How does a small helical protein hold on to a surface made largely of loops? The site on our target, a bacterial peptidase A2 domain-containing protein, mixes oily side chains, charges and exposed backbone. A binder must cover the oily parts while compensating any polar group it takes away from water.

Target sequence: MNFPYAKVTDISRFPNYKRTLPWIRFGIFNPLSPKKIIYPLGLVDSGSDITFVTHEIGEQLGYDIASVEKGEVIGVGGGNIDVYFHKVGIIVENIKNNKDLYKFVDLIGFTYKDFPLSMPQQTAILGTMGFFNHLNVCFKFPAQITIAQ

Starting binder, 64 residues: SREARIIRYVYRQYKKIADGEDPNPSEEKKEALRRKARLIYRYGEEEGDEALILEAQRYLRVLR

Computed backbone of the complex, before any changes:
């Protein structure tokens, strides 16, 4: 399954600066309410030990985010972000061809607050726990990311 | 370009508010910044630039 690299405007540096980022659009759902699926943009980040998303996605999926023990403080963009781990469903699919679909449930973090404005505009980080531990990823910079089970 | 400088100015203002360097902006300043964020959103839609759409959404959350 192949996903193109994204060309992202980096407003935080220079107005005409473009970044080439391994963004994918993926599905996220609450296993207790699986009919509601949100499709955020996630950074495929082999440097992250965890997979986590913004708190708004967790709220939209019906999670009581802070009802669990605080899991991890993440140092990002000159700040720390508290993360709360919940059982969350992930879908990786080709939107042009629904025959190829990877689906799993794992511990996914929801943040306590918004990602800092110093980060790129993605709303999810796809890391080792909750993504790479289920999927094989090949980064073919600058053209595409290949994802297989 | 002029549009790029305007967008960068808006980013700096939102970042100062989010970081606590401008903790109590006037209501007039907040509404002016919200209008600029909505223009950036609309520009992102017109250009098919999802990064600009997401950026504008982040700005509006800072001032909600």
């Amino acid at each position: 399954m192949n996903f193109p690299y994204a060309k992202v405007t980096d407003i935080s540096r220079f107005p005409n600066y473009k970044r080439t980022l391994p963004w994918i659009r993926f599905g996220i759902f609450n296993p207790l309410s699986p009919k509601k699926i949100i499709y955020p943009l996630g950074l495929v980040d082999s440097g992250s030990d965890i997979t986590f998303v913004t708190h708004e996605i967790g709220e939209q999926l019906g999670y009581d985010i802070a009802s669990v023990e605080k899991g991890e403080v993440i140092g990002v963009g000159g700040g720390n972000i508290d993360v709360y781990f919940h059982k969350v469903g992930i879908i990786v699919e080709n939107i042009k061809n629904n025959k190829d679909l990877y689906k799993f449930v794992d511990l996914i973090g929801f943040t306590y607050k918004d990602f800092p404005l110093s980060m790129p505009q993605q709303t999810a980080i796809l890391g080792t726990m909750g993504f790479f531990n289920h999927l094989n990823v090949c980064f073919k910079f600058p053209a595409q990311i290949t994802i297989a089970q | 370009s002029r549009e790029a400088r305007i967008i960068r100015y808006v980013y700096r203002q939102y970042k100062k508010i989010a970081d606590g360097e401008d903790p109590n902006p006037s209501e007039e300043k907040k509404e002016a910044l919200r209008r600029k964020a909505r223009l950036i959103y609309r520009y992102g839609e017109e250009e098919g630039d999802e990064a600009l759409i997401l950026e504008a959404q982040r700005y509006l959350r800072v001032l909600r």

Every structure and binding outcome here is computed, not measured. Each variant carries swaps in the binder and is compared with the template, the best design so far.

The binder's Tyr14, in helix 1, only grazes the target's Leu117. Should valine in its place be considered a gain-of-binding swap?

Prediction: Yes, a large gain. Valine packs against Leu117, and a compact hydrocarbon probably fits beside that leucine better than a long phenol does. This variant becomes the template.

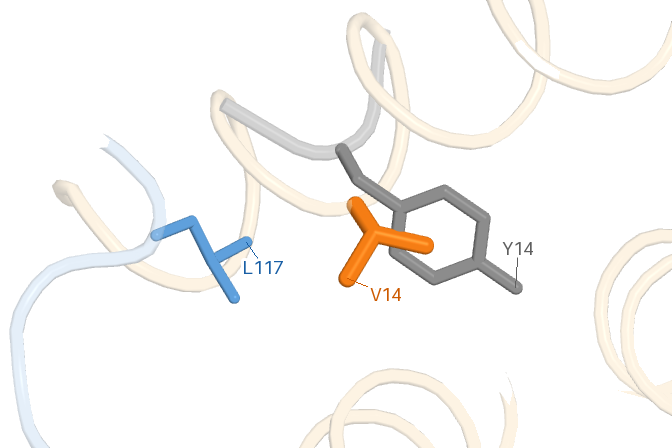
Valine in place of Tyr14 beside Leu117, with the old side chain gray, the new one orange and the target's residues blue. Here and below, any dashes link polar atoms that lie close in one sampled model; the discussion ignores those that don't recur across predictions.

The binder's Ala4 rests on the target's Phe14, while Arg61, in helix 3, hydrogen-bonds to the target's His55 and forms salt bridges with its Glu56 and Asp114. What affinity change is expected with valine in place of Ala4 and phenylalanine in place of Arg61?

Prediction: A large decrease. No reliable bound arrangement emerges. Phenylalanine cannot pair with acids, a plausible cause, though the valine may contribute.

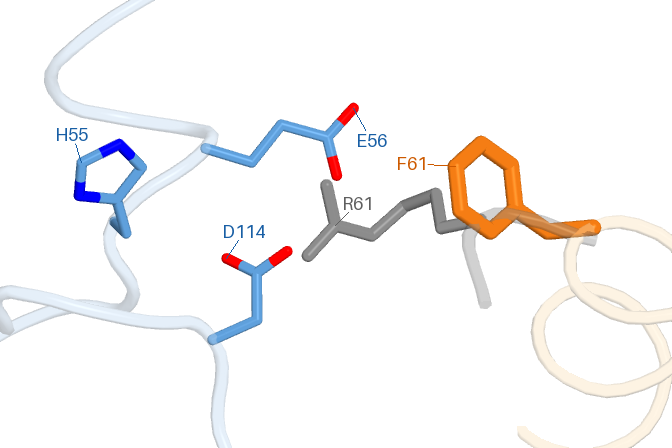
Phenylalanine in place of Arg61, with the target's His55, Glu56 and Asp114.

The binder's Glu55, in helix 3, lies against the target's Ile11 and hydrogen-bonds to its Gln121. How does histidine in its place alter recognition?

Prediction: Recognition is about unchanged. The binder shifts, and histidine touches the target's Ile11, Leu117, Pro120 and Gln122 and bonds to the Met119 backbone. The binder's Arg58 loses its bond to the target's Leu117 backbone, so gains and losses may cancel. The template stays.

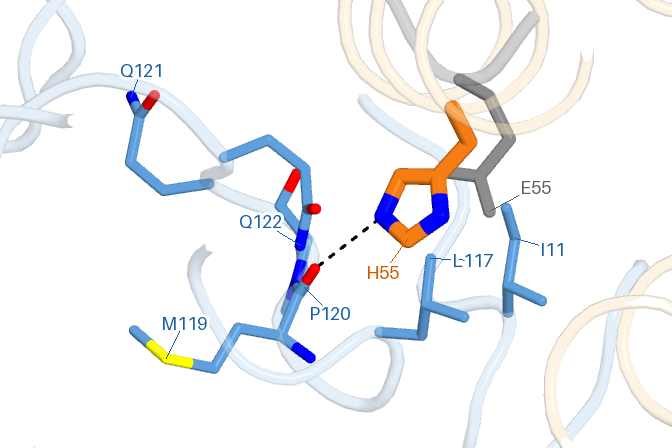
Histidine in place of Glu55, with the target's Ile11, Leu117 and Met119 through Gln122.

The binder's Tyr11, in helix 1, covers the target's Ile11 and Leu117; Val62 has no lasting partner. How should a variant with valine in place of Tyr11 and arginine in place of Val62 rank?

Prediction: Below the template. Arginine reaches the target's Asp114, Leu117 and Phe115 backbone, but valine scarcely meets Ile11. The new polar contacts apparently cannot repay the lost hydrophobic cover.

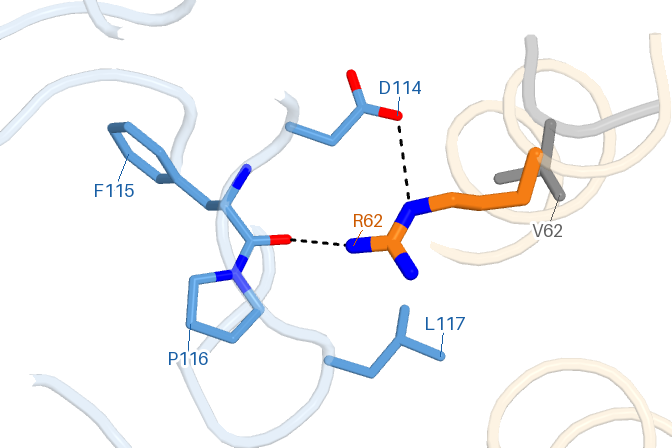
Arginine in place of Val62, with the target's Asp114 through Leu117.

Consider again the binder's Arg61, paired with the target's Glu56 and Asp114, and its unengaged neighbour Val62. Will histidine in place of Arg61 and aspartate in place of Val62 make binding worse?

Prediction: Yes, much worse, with no dependable placement of the binder. Histidine is mostly neutral and aspartate is negative, so together they probably leave this helix end poorly matched to the target's acids.

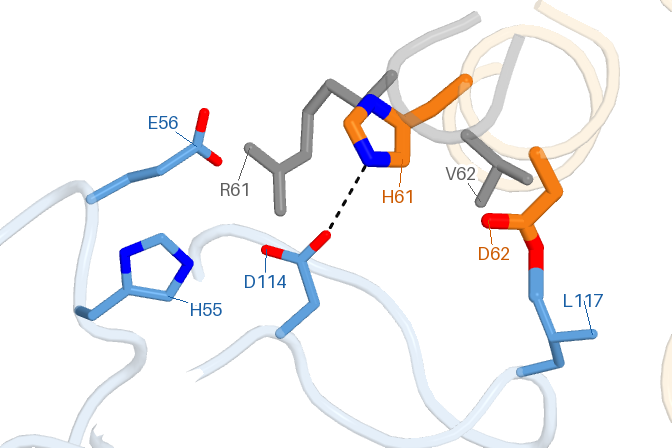
Histidine in place of Arg61 and aspartate in place of Val62, with the target's His55, Glu56, Asp114 and Leu117.

The binder's Glu3 just brushes the target's Phe14. Arg58, in helix 3, bonds to the backbone of the target's Leu117 and Met119 and leans on Gln121. Do leucine in place of Glu3 and tyrosine in place of Arg58 gain binding?

Prediction: No, they lose a great deal, and the complex becomes uncertain. Arginine can donate hydrogen bonds to several backbone carbonyls at once, as tyrosine cannot. That is the likelier explanation, although the swaps are not separated.

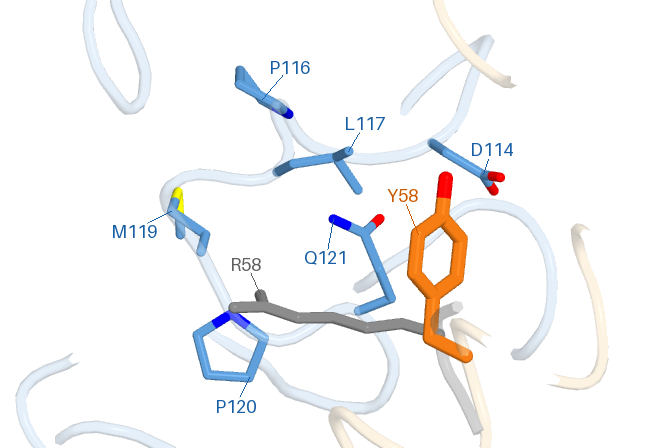
Tyrosine in place of Arg58, with the target's Asp114, Pro116, Leu117, Met119, Pro120 and Gln121.

The binder's Arg8 lightly touches the target's Ile11 and Phe14, and Glu55 meets the target's Ile11 and Gln121. What is the expected affinity change with glutamine in place of Arg8 and histidine in place of Glu55?

Prediction: None to speak of. Glutamine settles on the target's Phe14, and histidine on its Ile11, Met119 and Pro120. The binder shifts again, seemingly trading contacts evenly, and neither swap is kept.

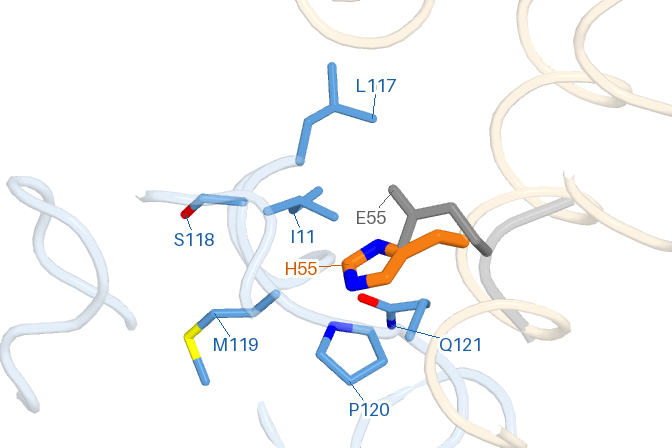
Histidine in place of Glu55, with the target's Ile11 and Leu117 through Gln121.

At the start of helix 3, the binder's Glu50 pairs with the target's Arg25 and touches Leu41, both on strands; Arg61 holds the target's Glu56 and Asp114. How do lysine in place of Glu50 and glutamine in place of Arg61 alter recognition?

Prediction: Recognition worsens sharply, leaving no trustworthy bound structure. Lysine would set a positive charge against the target's Arg25, and glutamine offers the acids no countercharge. Either could be responsible.

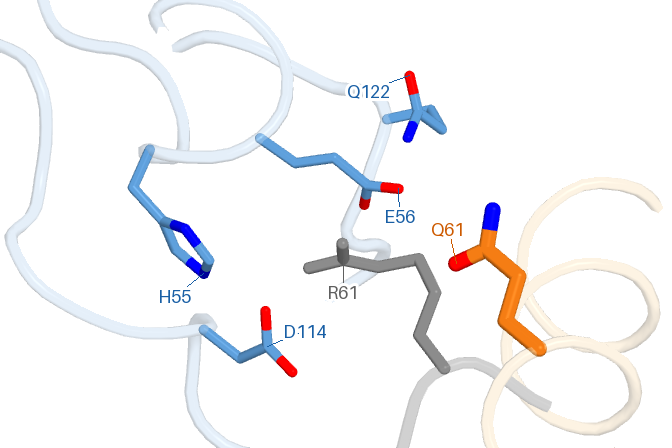
Glutamine in place of Arg61, with the target's His55, Glu56, Asp114 and Gln122.

Next to the binder's Glu50, with its salt bridge to the target's Arg25, Ala51 sits on the target's Val8 and Trp23. Where does a variant with tyrosine in place of Glu50 and glycine in place of Ala51 rank?

Prediction: Far below the template, with its position on the target unresolved. The pair removes a charge and a packing methyl group, and glycine may also loosen the helix.

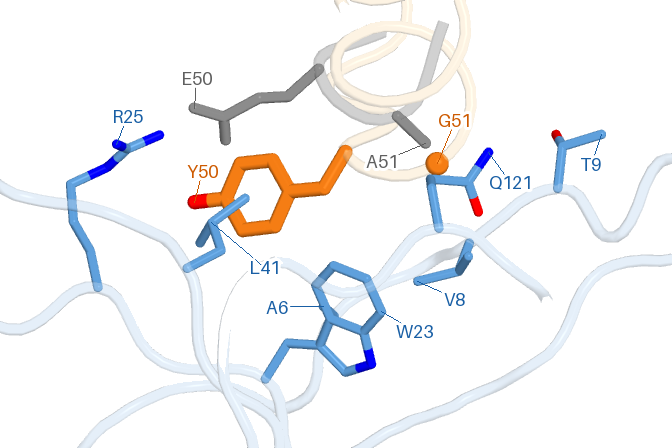
Tyrosine in place of Glu50 and glycine in place of Ala51, with target residues including Val8, Trp23, Arg25 and Leu41.

In helix 1, the binder's Ile7 packs against the target's Ile11 and Phe14, while Ala18 hardly reaches Leu117. Will leucine in place of Ile7 and isoleucine in place of Ala18 bind worse?

Prediction: Yes, worse. Leucine keeps the same partners and isoleucine meets the target's Leu117, but the binder's Val14 loses that contact. The added bulk may displace useful packing.

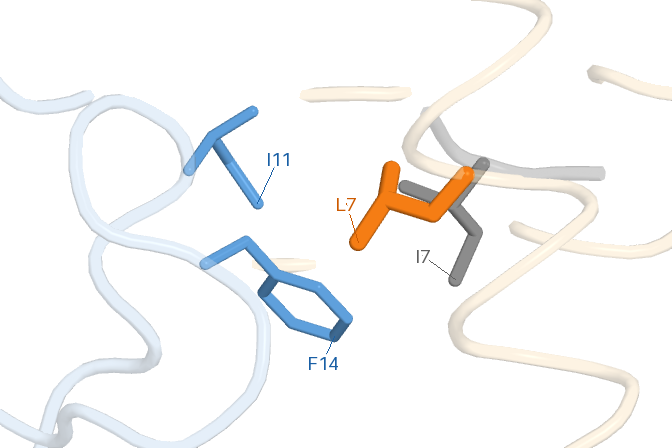
Leucine in place of Ile7, with the target's Ile11 and Phe14.

The binder's Gly44, in helix 2, makes no steady contact with the target, and Glu55 still meets the target's Ile11 and Gln121. Is alanine in place of Gly44, with histidine in place of Glu55, a gain-of-binding variant?

Prediction: Yes, it gains binding. The binder shifts, histidine packs against the target's Ile11, Met119 and Pro120, and the binder's Asp49 bonds to the target's Thr9 backbone. Histidine alone was neutral, so alanine appears to make the difference, at least in this pairing. It has no steady target contact either, and may act by steadying helix 2. Both swaps enter the template.

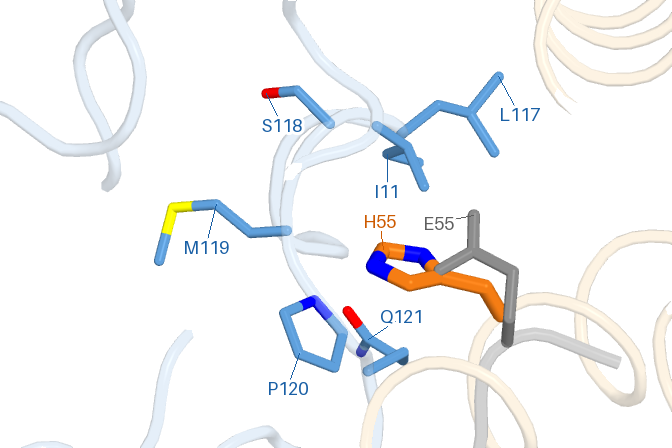
Histidine in place of Glu55, shown with the target's Ile11 and Leu117 through Gln121.

The binder's Arg8 now lies on the target's Phe14, and Tyr59, in helix 3, skims the target's Ile11 and Leu117. What affinity change is expected with histidine in place of Arg8 and phenylalanine in place of Tyr59?

Prediction: An increase. Histidine contacts the target's Arg13 as well as Phe14, and phenylalanine packs against Ile11 and Leu117. Dropping a hydroxyl may suit that oily patch, and dropping a charge may ease the approach to Arg13. Both swaps are carried forward and share the credit.

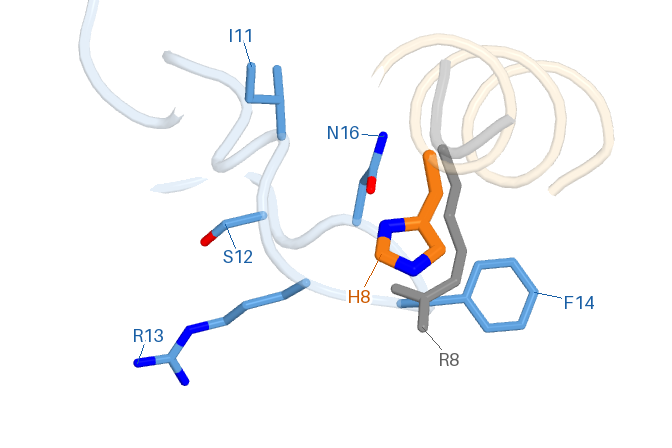
Histidine in place of Arg8, with the target's Ile11 through Phe14 and Asn16.

The binder's Ile7 now touches the target's Ile11 and Asn16; Glu47, in helix 2, has no regular partner. How do asparagine in place of Ile7 and glutamine in place of Glu47 alter recognition?

Prediction: Recognition worsens greatly. Asparagine retains only the target's Ile11, glutamine stays unengaged, and the binder's Val14 and Lys15 leave the target's Leu117. A polar amide against hydrocarbon is the likelier cause, though the lost charge could matter.

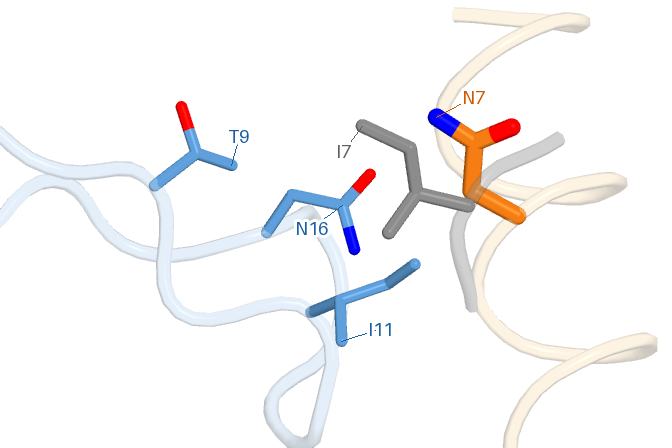
Asparagine in place of Ile7, with the target's Thr9, Ile11 and Asn16.

The binder's Lys15, in helix 1, rests against the target's Leu117. How should leucine in its place rank?

Prediction: Below the template. Leucine also packs there, but the binder's Arg58 loses its bond to the target's Met119 backbone. A branched side chain may nudge the loop, although the contacts do not settle the cause.

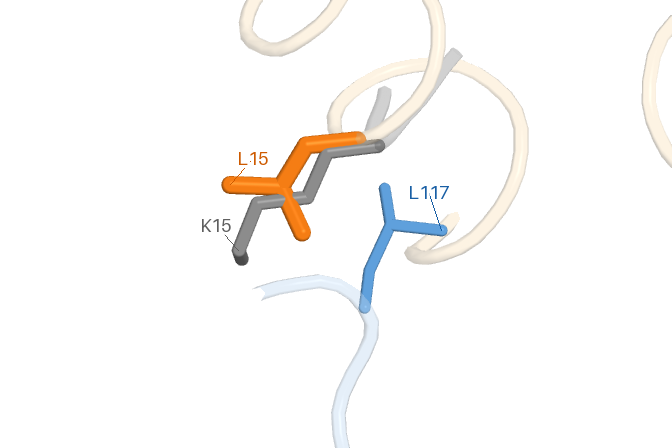
Leucine in place of Lys15, with the target's Leu117.

The binder's Tyr11 now spans two target loops, touching Ile11 and Ser12 on one, Leu117 and Ser118 on the other. Will leucine in its place bind worse?

Prediction: Yes, far worse. Leucine misses the target's Ser12, and the binder's His8 and Arg58 lose the target's Arg13 and Asp114, respectively. Hydrophobicity alone seems insufficient without the ring's reach.

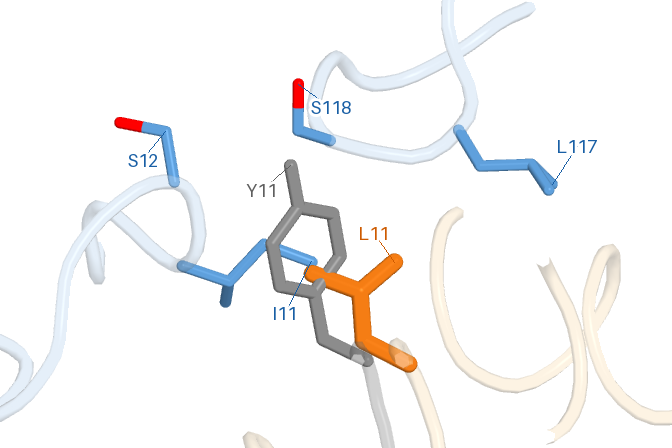
Leucine in place of Tyr11, with the target's Ile11, Ser12, Leu117 and Ser118.

In the loop before helix 3, the binder's Asp49 touches the target's Val8 and bonds to Thr9, while Glu50 pairs with the target's Arg25 beside Leu41. Do methionine in place of Asp49 and tyrosine in place of Glu50 gain binding?

Prediction: No, they lose heavily. The binder moves, methionine lands on the target's Phe14, and tyrosine keeps only Leu41. Without the acids' polar bonds, the binder probably loses its alignment along the strands.

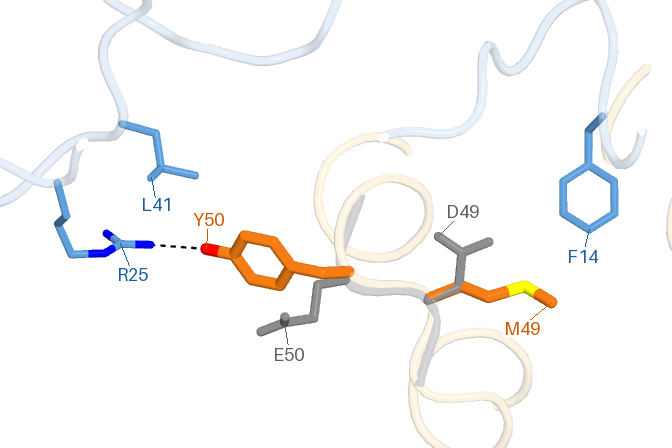
Methionine in place of Asp49 and tyrosine in place of Glu50, with the target's Phe14, Arg25 and Leu41 and the old binder overlaid on the new pose.

The binder's Ala4 touches the target's Asn16, and Val14 touches the target's Leu117. What is the expected affinity change with serine in place of Ala4 and isoleucine in place of Val14?

Prediction: Essentially none. Serine hydrogen-bonds to the target's Asn16 and isoleucine keeps Leu117, while the binder's His8 slips off the target's Arg13. The new bonds may merely replace bonds to water. The template stays.

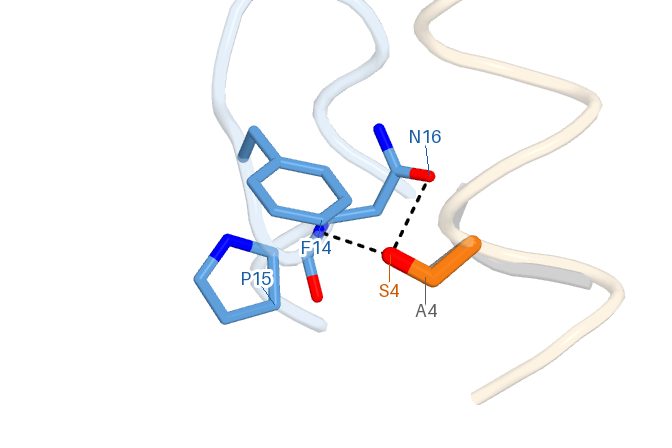
Serine in place of Ala4, with the target's Phe14, Pro15 and Asn16.

The binder's Tyr11 bridges the target's Ile11 and Leu117 loops. Arg58 now pairs with the target's Asp114 and bonds to the backbone of its Phe115, Pro116 and Met119. How do phenylalanine in place of Tyr11 and asparagine in place of Arg58 alter recognition?

Prediction: Recognition worsens. Phenylalanine keeps tyrosine's partners, but asparagine only touches the target's Gln121, and the binder's Arg61 takes over Asp114. The lost backbone bonds are the probable cost.

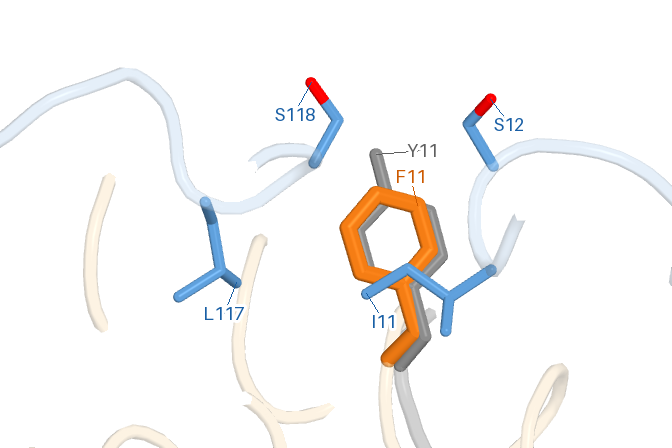
Phenylalanine in place of Tyr11, with the target's Ile11, Ser12, Leu117 and Ser118.

The binder's Tyr11 and Lys15 both touch the target's Leu117, with the tyrosine also reaching Ile11, Ser12 and Ser118. How should leucine in place of Tyr11 and glutamine in place of Lys15 rank?

Prediction: Far below the template. Glutamine keeps the target's Leu117, but leucine reaches neither serine. The leucine swap was very costly alone, so it probably accounts for this loss.

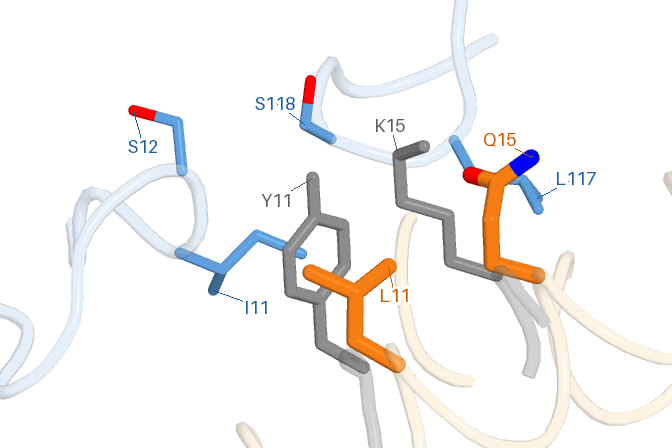
Leucine in place of Tyr11 and glutamine in place of Lys15, with the target's Ile11, Ser12, Leu117 and Ser118.

The best design overall carries His8, Val14, Ala44, His55 and Phe59. It is predicted to bind far better than the starting binder, with a confidently modelled interface.

Final sequence: SREARIIHYVYRQVKKIADGEDPNPSEEKKEALRRKARLIYRYAEEEGDEALILHAQRFLRVLR

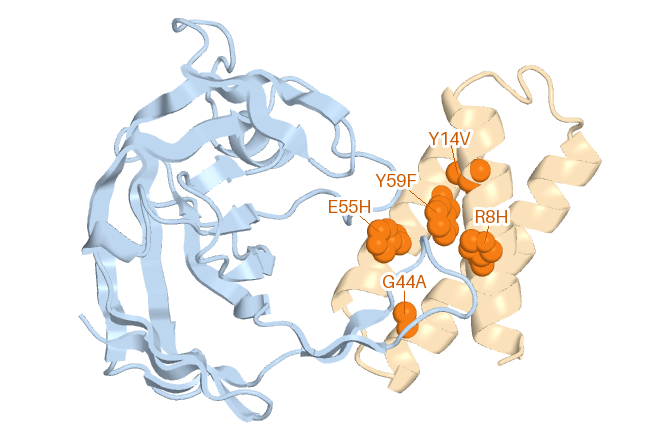
The final complex, with the target pale blue, the binder pale orange and the side chains that differ from the start as orange spheres.

So what does this target want? The predictions favor hydrophobic cover for its Ile11 and Leu117: from the binder, an aromatic ring at 11, isoleucine at 7, a compact branched side chain at 14 and phenylalanine at 59, the last tested alongside histidine at 8. Around that patch they favor binder acids at 49 and 50 for the target's Thr9 and Arg25, and arginine at 58 for its Asp114 and loop backbone, though these were only changed in pairs. Histidine at binder position 55 is favored together with alanine at 44, and lysine over leucine at 15.

In the binder, the predictions argue against shrinking the ring at 11, putting a polar group at 7 or stripping the charged anchors. Arg61 is also worth keeping: it has no steady contact in the final complex, but every variant that replaced it fared far worse.